Student: A lysine sits on a loop just past a short strand in our target, the DNA-binding domain of a LytTR family transcriptional regulator. How does a nanobody meet it?

The target sequence is MSTLEIIAKLTSTFVQTHTSFIINMEHIREIGKNYVRLSNCENIIELPISRKFKTDALTKILMRKRDLF

The starting nanobody, numbered sequentially like the target, is QVQLVESGGGLVQPGGSLRLSCAASGFTGYIDLSAWFRQAPGKEREGVSWLDSDDGTTTYVDSVKDRFTISRHNANNTVYLQMNMLKPEDTAIYYCAAFFTYSSSSGAPGEFYWGQGTQVTVSS

The predicted pose of the binder on its target:
Amino acid sequence: MSTLEIIAKLTSTFVQTHTSFIINMEHIREIGKNYVRLSNCENIIELPISRKFKTDALTKILMRKRDLF
Amino acid sequence: QVQLVESGGGLVQPGGSLRLSCAASGFTGYIDLSAWFRQAPGKEREGVSWLDSDDGTTTYVDSVKDRFTISRHNANNTVYLQMNMLKPEDTAIYYCAAFFTYSSSSGAPGEFYWGQGTQVTVSS
């Protein structure tokens, strides 16, 4: 797997939810109207979803989960 | 349990119009974000239009802008996609999707749902 293919794969698992936050969608445990909760080993972390990024972030999360339903 | 059911698909000639409907049932919450997606043969599913219920903002992919209109009827939890000036390139299975929240307040938890899809075929 080339460096470009590795970077593209990593980019497809991450989404920006806030000016300050880019999250790994594989770790999402819960989604709310203005937040996500992530697992990090033994911890749960809640991070905001700002209005600027809301539609793009929710769309990307939705598309990633479609095959499970 | 929540279900989204699309209807209104069919066969139409180029230049024609169709209106898709997406009816939601089995929930006691709020639609926060509504969306339409489509998947043409041999292509990846792509977003078409979005409606944010908080501020009423609508968004469209460039290829359908000024031809398609997303709307919502609050009384029956139905989302619509009015499709005008249809082209053969619009041929696809159209899917409704929504993010539902359990209350209208900010910070409310929610869940995503997909519909089963409805076929739209634009052919002369």
């Amino acid at each position: 797997m080339s460096t470009l293919e590795i970077i593209a794969k990593l980019t497809s698992t991450f989404v920006q939810t806030h000016t300050s936050f880019i999250i790994n969608m594989e770790h999402i445990r819960e989604i709310g109207k203005n937040y996500v909760r992530l697992s990090n080993c033994e911890n749960i972390i809640e991070l905001p979803i700002s209005r600027k990024f809301k539609t793009d972030a929710l769309t990307k999360i939705l598309m990633r989960k479609r095959d499970l339903f | 349990q929540v279900q989204l059911v699309e209807s209104g698909g069919g066969l139409v000639q180029p230049g024609g119009s169709l209106r898709l409907s997406c009816a939601a049932s089995g929930f006691t919450g709020y639609i926060d974000l509504s969306a339409w997606f489509r998947q043409a043969p041999g292509k990846e599913r792509e977003g078409v239009s979005w409606l944010d219920s908080d501020d009423g903002t609508t968004t469209y992919v460039d290829s359908v802008k000024d031809r398609f209109t997303i709307s919502r009827h609050n009384a029956n939890n139905t989302v619509y996609l009015q499709m005008n000036m249809l082209k053969p390139e619009d041929t696809a299975i159209y899917y409704c999707a929504a993010f539902f929240t359990y209350s209208s307040s900010s910070g409310a938890p929610g869940e995503f749902y997909w519909g089963q899809g409805t076929q739209v075929t634009v052919s002369s």

Tutor: That is Lys33, and all three CDRs reach it. The nanobody's framework and CDR3 also cover a target helix bearing Leu58, Ile61 and Leu62. All structures and binding effects here come from computation rather than measurement. Each mutant is compared with the parent, the leading design at that point.

Student: What does F112Y do in CDR3?

Tutor: Predicted binding is weaker. Phe112 lies against the target's Ile31, Leu58, Ile61 and Leu62; tyrosine trades Ile31 for Lys65. Its hydroxyl may suit this greasy patch poorly.

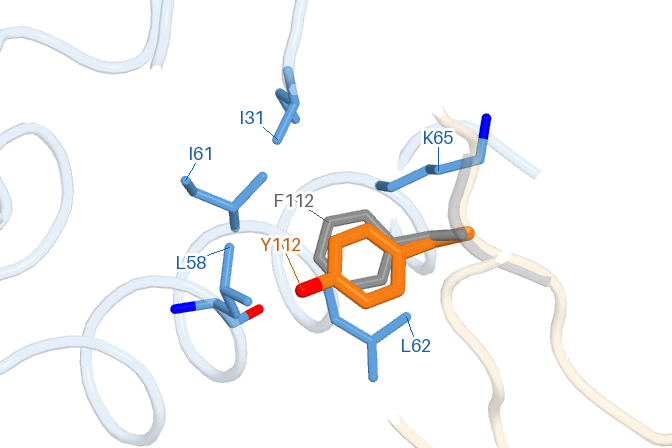
F112Y beside target Ile31, Leu58, Ile61, Leu62 and Lys65, with the old side chain gray, the new one orange and target residues blue. In every panel, a dashed line is a polar contact in that particular model; the text goes by what most predictions agree on, which may be fewer bonds.

Student: And S104N, in the same loop?

Tutor: Predicted affinity holds about steady. Serine hydrogen-bonds to target Lys33 through the backbone, and asparagine also bonds to that lysine, so the exchange looks even. Serine stays.

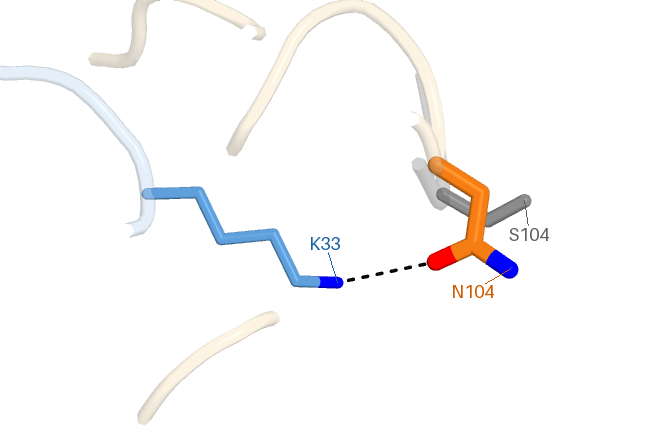
S104N near target Lys33.

Student: What about D52N in CDR2?

Tutor: The predicted effect is positive, making this the parent. Aspartate forms a salt bridge with target Lys54, whereas neutral asparagine only grazes it. The contacts don't explain the gain.

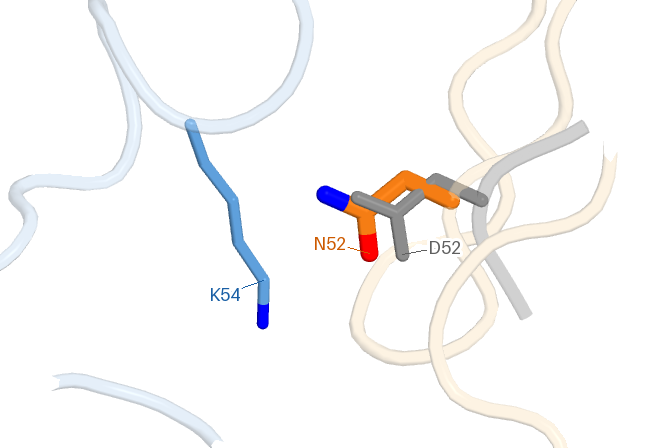
D52N near target Lys54.

Student: How does L33T/N52Q/F112V fare, spanning the three CDRs?

Tutor: It is far inferior by the score, and the model cannot place it reliably. In the parent, Leu33 and Phe112 both cover target Leu58, while Asn52 contributes little contact. Shrinking two hydrophobic side chains may uncover the helix, but no replacement is tested alone.

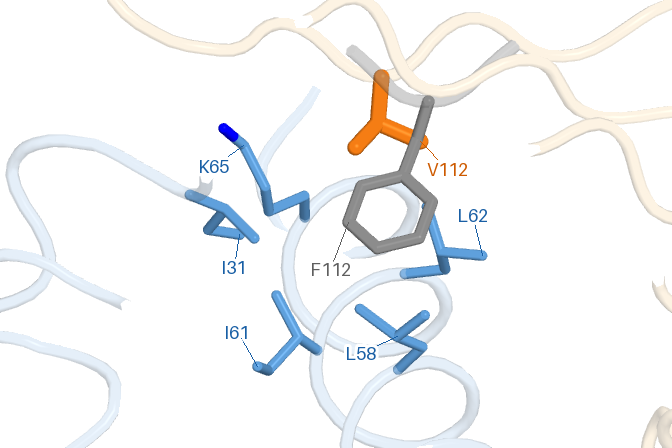
F112V with target Ile31, Leu58, Ile61, Leu62 and Lys65.

Student: What comes of S106L in CDR3?

Tutor: The predicted effect is neutral. Serine skims the target's Lys33 and Asn34, and leucine rests against Lys33. That added contact brings no evident benefit, so the parent stands.

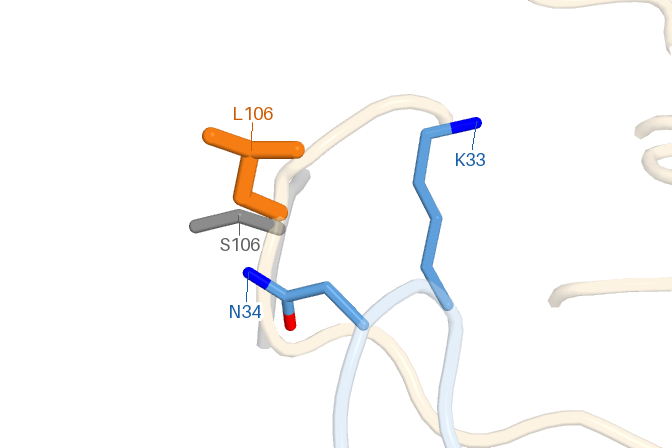
S106L beside target Lys33 and Asn34.

Student: And L33W in CDR1?

Tutor: Predicted affinity rises, and tryptophan is carried forward. Leucine meets only the target's Leu58, while the broad indole ring also reaches Thr59 and Leu62. Covering more of the helix probably accounts for the gain.

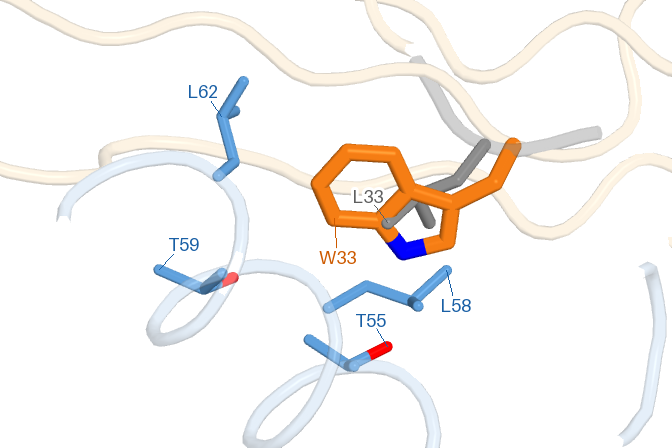
L33W with target Thr55, Leu58, Thr59 and Leu62.

Student: What does D54W do in CDR2?

Tutor: Predicted binding is much weaker, with no dependable model of the complex. The parent's Asp54 forms a salt bridge with target Lys33. Tryptophan removes the charge and adds bulk, and either could be responsible.

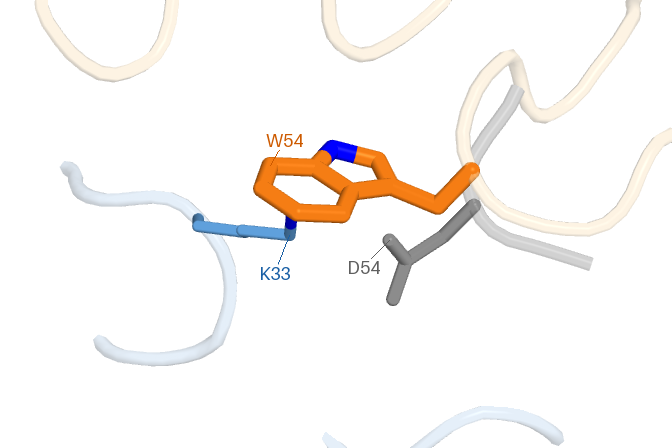
D54W near target Lys33, laid onto the earlier design's pose.

Student: How about N52E/S106D/F112L, across CDR2 and CDR3?

Tutor: This mutant is superior by the score and becomes the parent. Glu52 lies only loosely near the target's Arg51 and Thr55. Asp106 turns serine's faint contact with Lys33 into a salt bridge. Leu112 gives up Ile31, covers Leu58, Ile61 and Leu62, and adds a backbone hydrogen bond to Lys65. The binder's Trp33 also shifts from Thr59 to Thr55, gaining a hydrogen bond. This comparison alone cannot divide the credit.

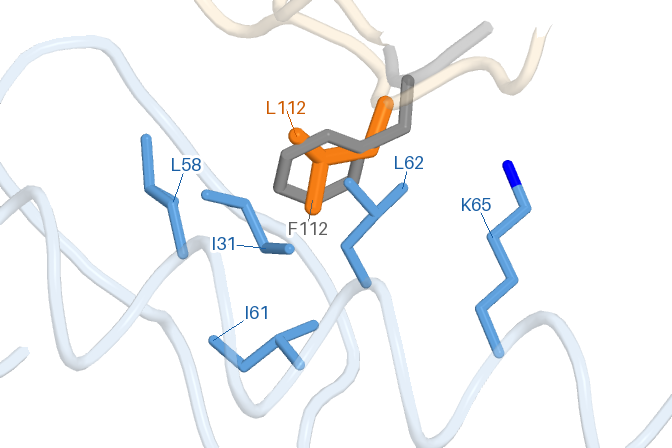
F112L among target Ile31, Leu58, Ile61, Leu62 and Lys65.

Student: What happens with P109N in CDR3?

Tutor: Predicted affinity falls sharply, and the binding position becomes uncertain. Proline rests against Glu30 on the target's strand. Its ring restricts the backbone, so it may hold the neighbouring binder residues in shape for hydrogen bonding.

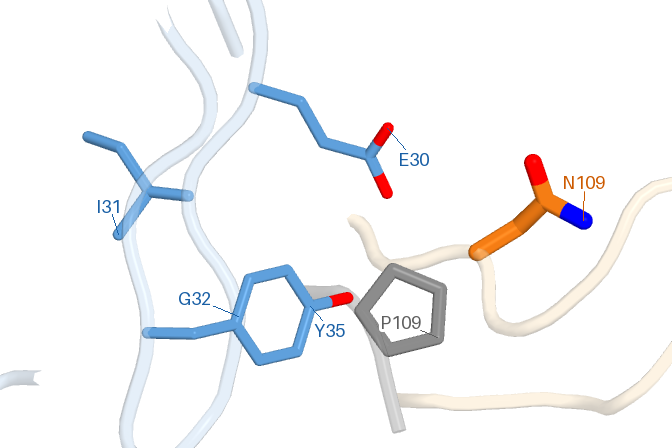
P109N near target Glu30, Ile31, Gly32 and Tyr35.

Student: And D32Y/D54Q/S105E, one replacement in each CDR?

Tutor: The predicted effect is strongly negative. Tyr32 still touches target Lys33 but loses aspartate's salt bridge to Lys54. Gln54 loses the bridge to Lys33, and Glu105, like serine, hardly reaches that lysine. The binder's Ala108 also loses its backbone bond to Lys33. Removing two charge pairs is a plausible cause, though the effects are entangled.

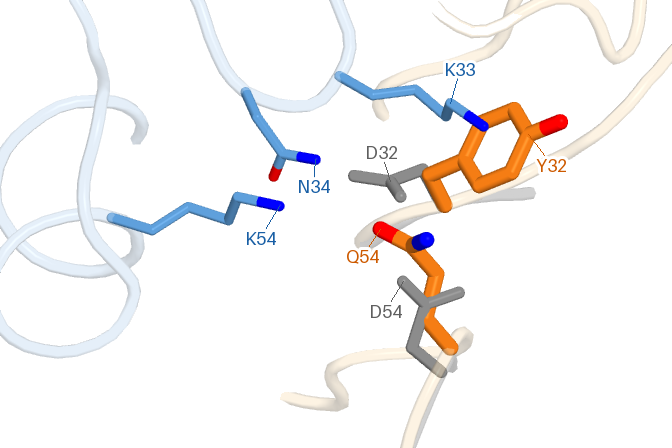
D32Y and D54Q with target Lys33, Asn34 and Lys54.

Student: What does G107F do in CDR3?

Tutor: By the score it is about level with the parent, which stays. Glycine scarcely meets target Tyr35, while phenylalanine makes a backbone hydrogen bond to it. The binder's Ser104 loses its bond to Lys33, perhaps cancelling the gain.

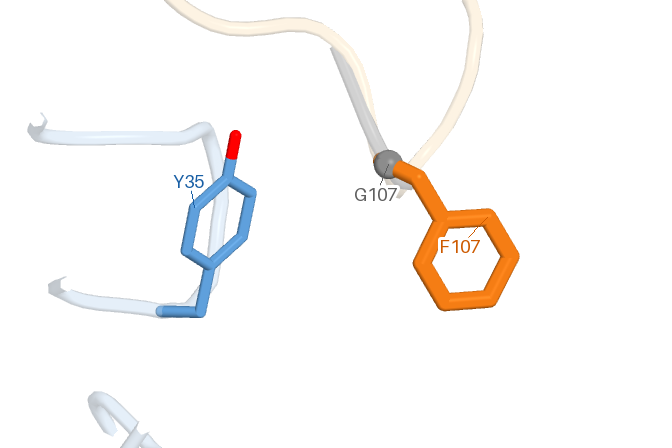
G107F beside target Tyr35.

Student: How does D54E/S104T/G110D fare, in CDR2 and CDR3?

Tutor: Predicted binding is far weaker, and no trustworthy arrangement emerges. The parent's Asp54 and Ser104 engage target Lys33, and Gly110 pairs backbone to backbone with Ile31. A side chain at 110 might disrupt that close approach, but the longer acid or branched threonine could also matter.

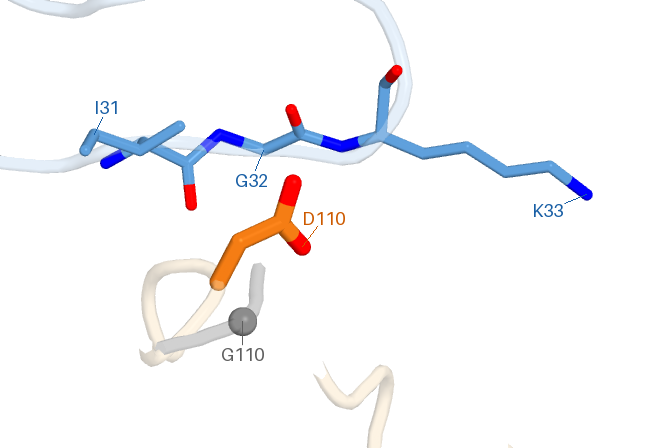
G110D near target Ile31, Gly32 and Lys33, laid onto the earlier design's pose.

Student: And A108W in CDR3?

Tutor: Predicted affinity drops steeply, leaving the docking unresolved. Alanine shares a backbone hydrogen bond with target Lys33. Such a bond needs the chains close together, and there may be no room for an indole ring.

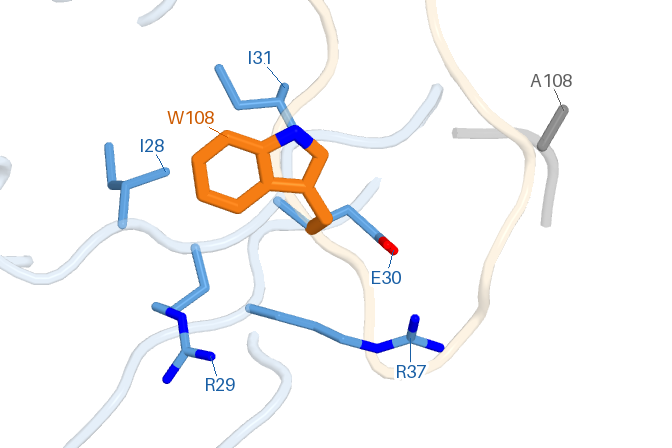
A108W with target Ile28, Arg29, Glu30, Ile31 and Arg37, laid onto the earlier design's pose.

Student: What about L112F, restoring the original residue?

Tutor: It is inferior by the score. Phenylalanine regains the target's Ile31 but loses the backbone bond to Lys65, and the binder's Trp114 loses its hydrogen bond to the backbone of Leu62. This isolates leucine's advantage in the present parent, possibly because it lets the binder sit better along the helix.

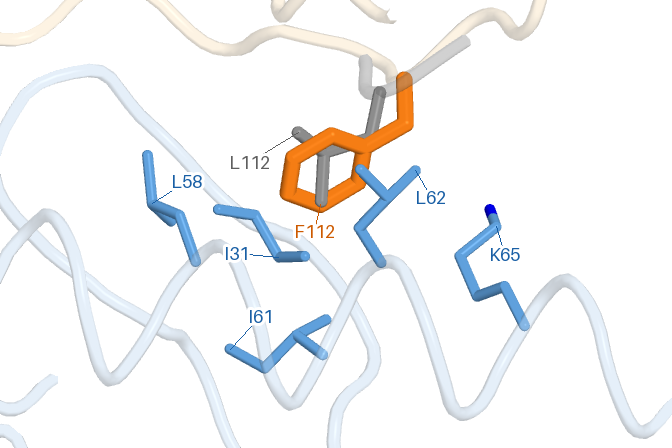
L112F among target Ile31, Leu58, Ile61, Leu62 and Lys65.

Student: What comes of F99Y/S105K/D106T, all in CDR3?

Tutor: The predicted effect is heavily negative, with no reliable complex to inspect. The parent's Phe99 covers the target's Ile31, Gly32 and Leu58, Ser105 lies near Lys33, and Asp106 pairs with that lysine. A hydroxyl in a nonpolar spot, a nearby like charge and the missing acid are all possible causes.

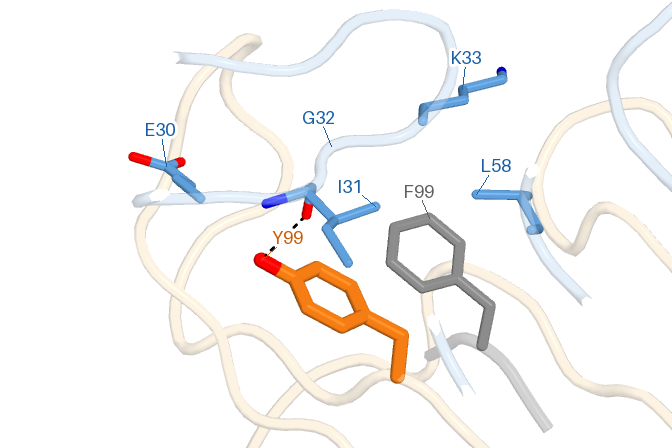
F99Y with target Glu30, Ile31, Gly32, Lys33 and Leu58.

Student: And D55W/F100I/E111D, in CDR2 and CDR3?

Tutor: Predicted binding is stronger, so all three are kept. Trp55 replaces a salt bridge to target Arg51 by lying against it, a contact aromatic rings commonly make with arginine. Asp111 forms a salt bridge with target Lys65, where glutamate has no lasting contact. Neither residue at 100 steadily touches the target. No single replacement can be credited.

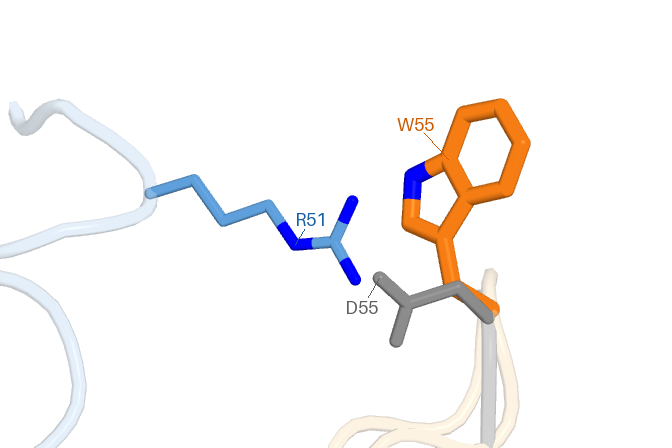
D55W beside target Arg51.

Student: Which design leads overall?

Tutor: That one, which is far superior to the start by the score and has a confidently predicted interface. It carries L33W/D52E/D55W/F100I/S106D/E111D/F112L.

Its sequence is QVQLVESGGGLVQPGGSLRLSCAASGFTGYIDWSAWFRQAPGKEREGVSWLESDWGTTTYVDSVKDRFTISRHNANNTVYLQMNMLKPEDTAIYYCAAFITYSSSDGAPGDLYWGQGTQVTVSS

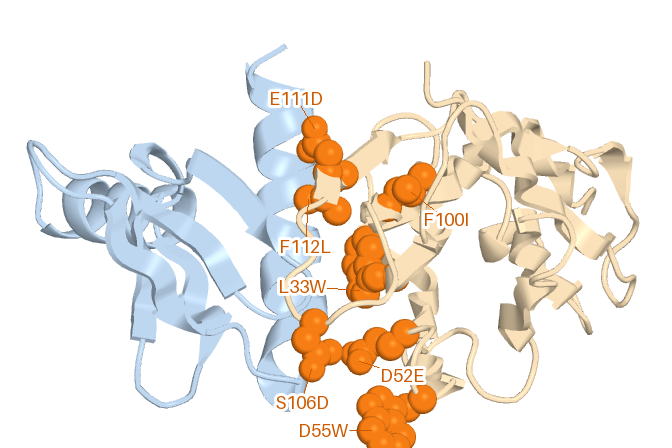
The whole final complex, with the target pale blue, the binder pale orange and side chains that differ from the start as orange spheres.

Student: So what does this target want from a binder?

Tutor: The predictions favor hydrophobic cover over its helix, from Thr55 to Met63. The binder supplies this with Trp33, Leu112 and the framework's Phe37, Trp50 and Trp114. Tryptophan is preferred to leucine at 33, while at 112 leucine is preferred to phenylalanine, and phenylalanine to tyrosine.

Around that patch, they favor acids facing the target's lysines: Asp32 with Lys54, Asp54 with Lys33 and Asp111 with Lys65. Not every salt bridge is needed, since those from binder positions 52, 55 and 106 are absent in the final model, where Trp55 meets target Arg51.

Along the target's strand, they favor keeping the binder's Phe99 over Ile31 and Gly32, with a compact Ala108, Pro109 and Gly110 alongside. Avoid tryptophan at binder positions 54 and 108 and asparagine at 109, and be wary of changing Asp32, Phe99 or Gly110, though the evidence for those three comes only from combined replacements.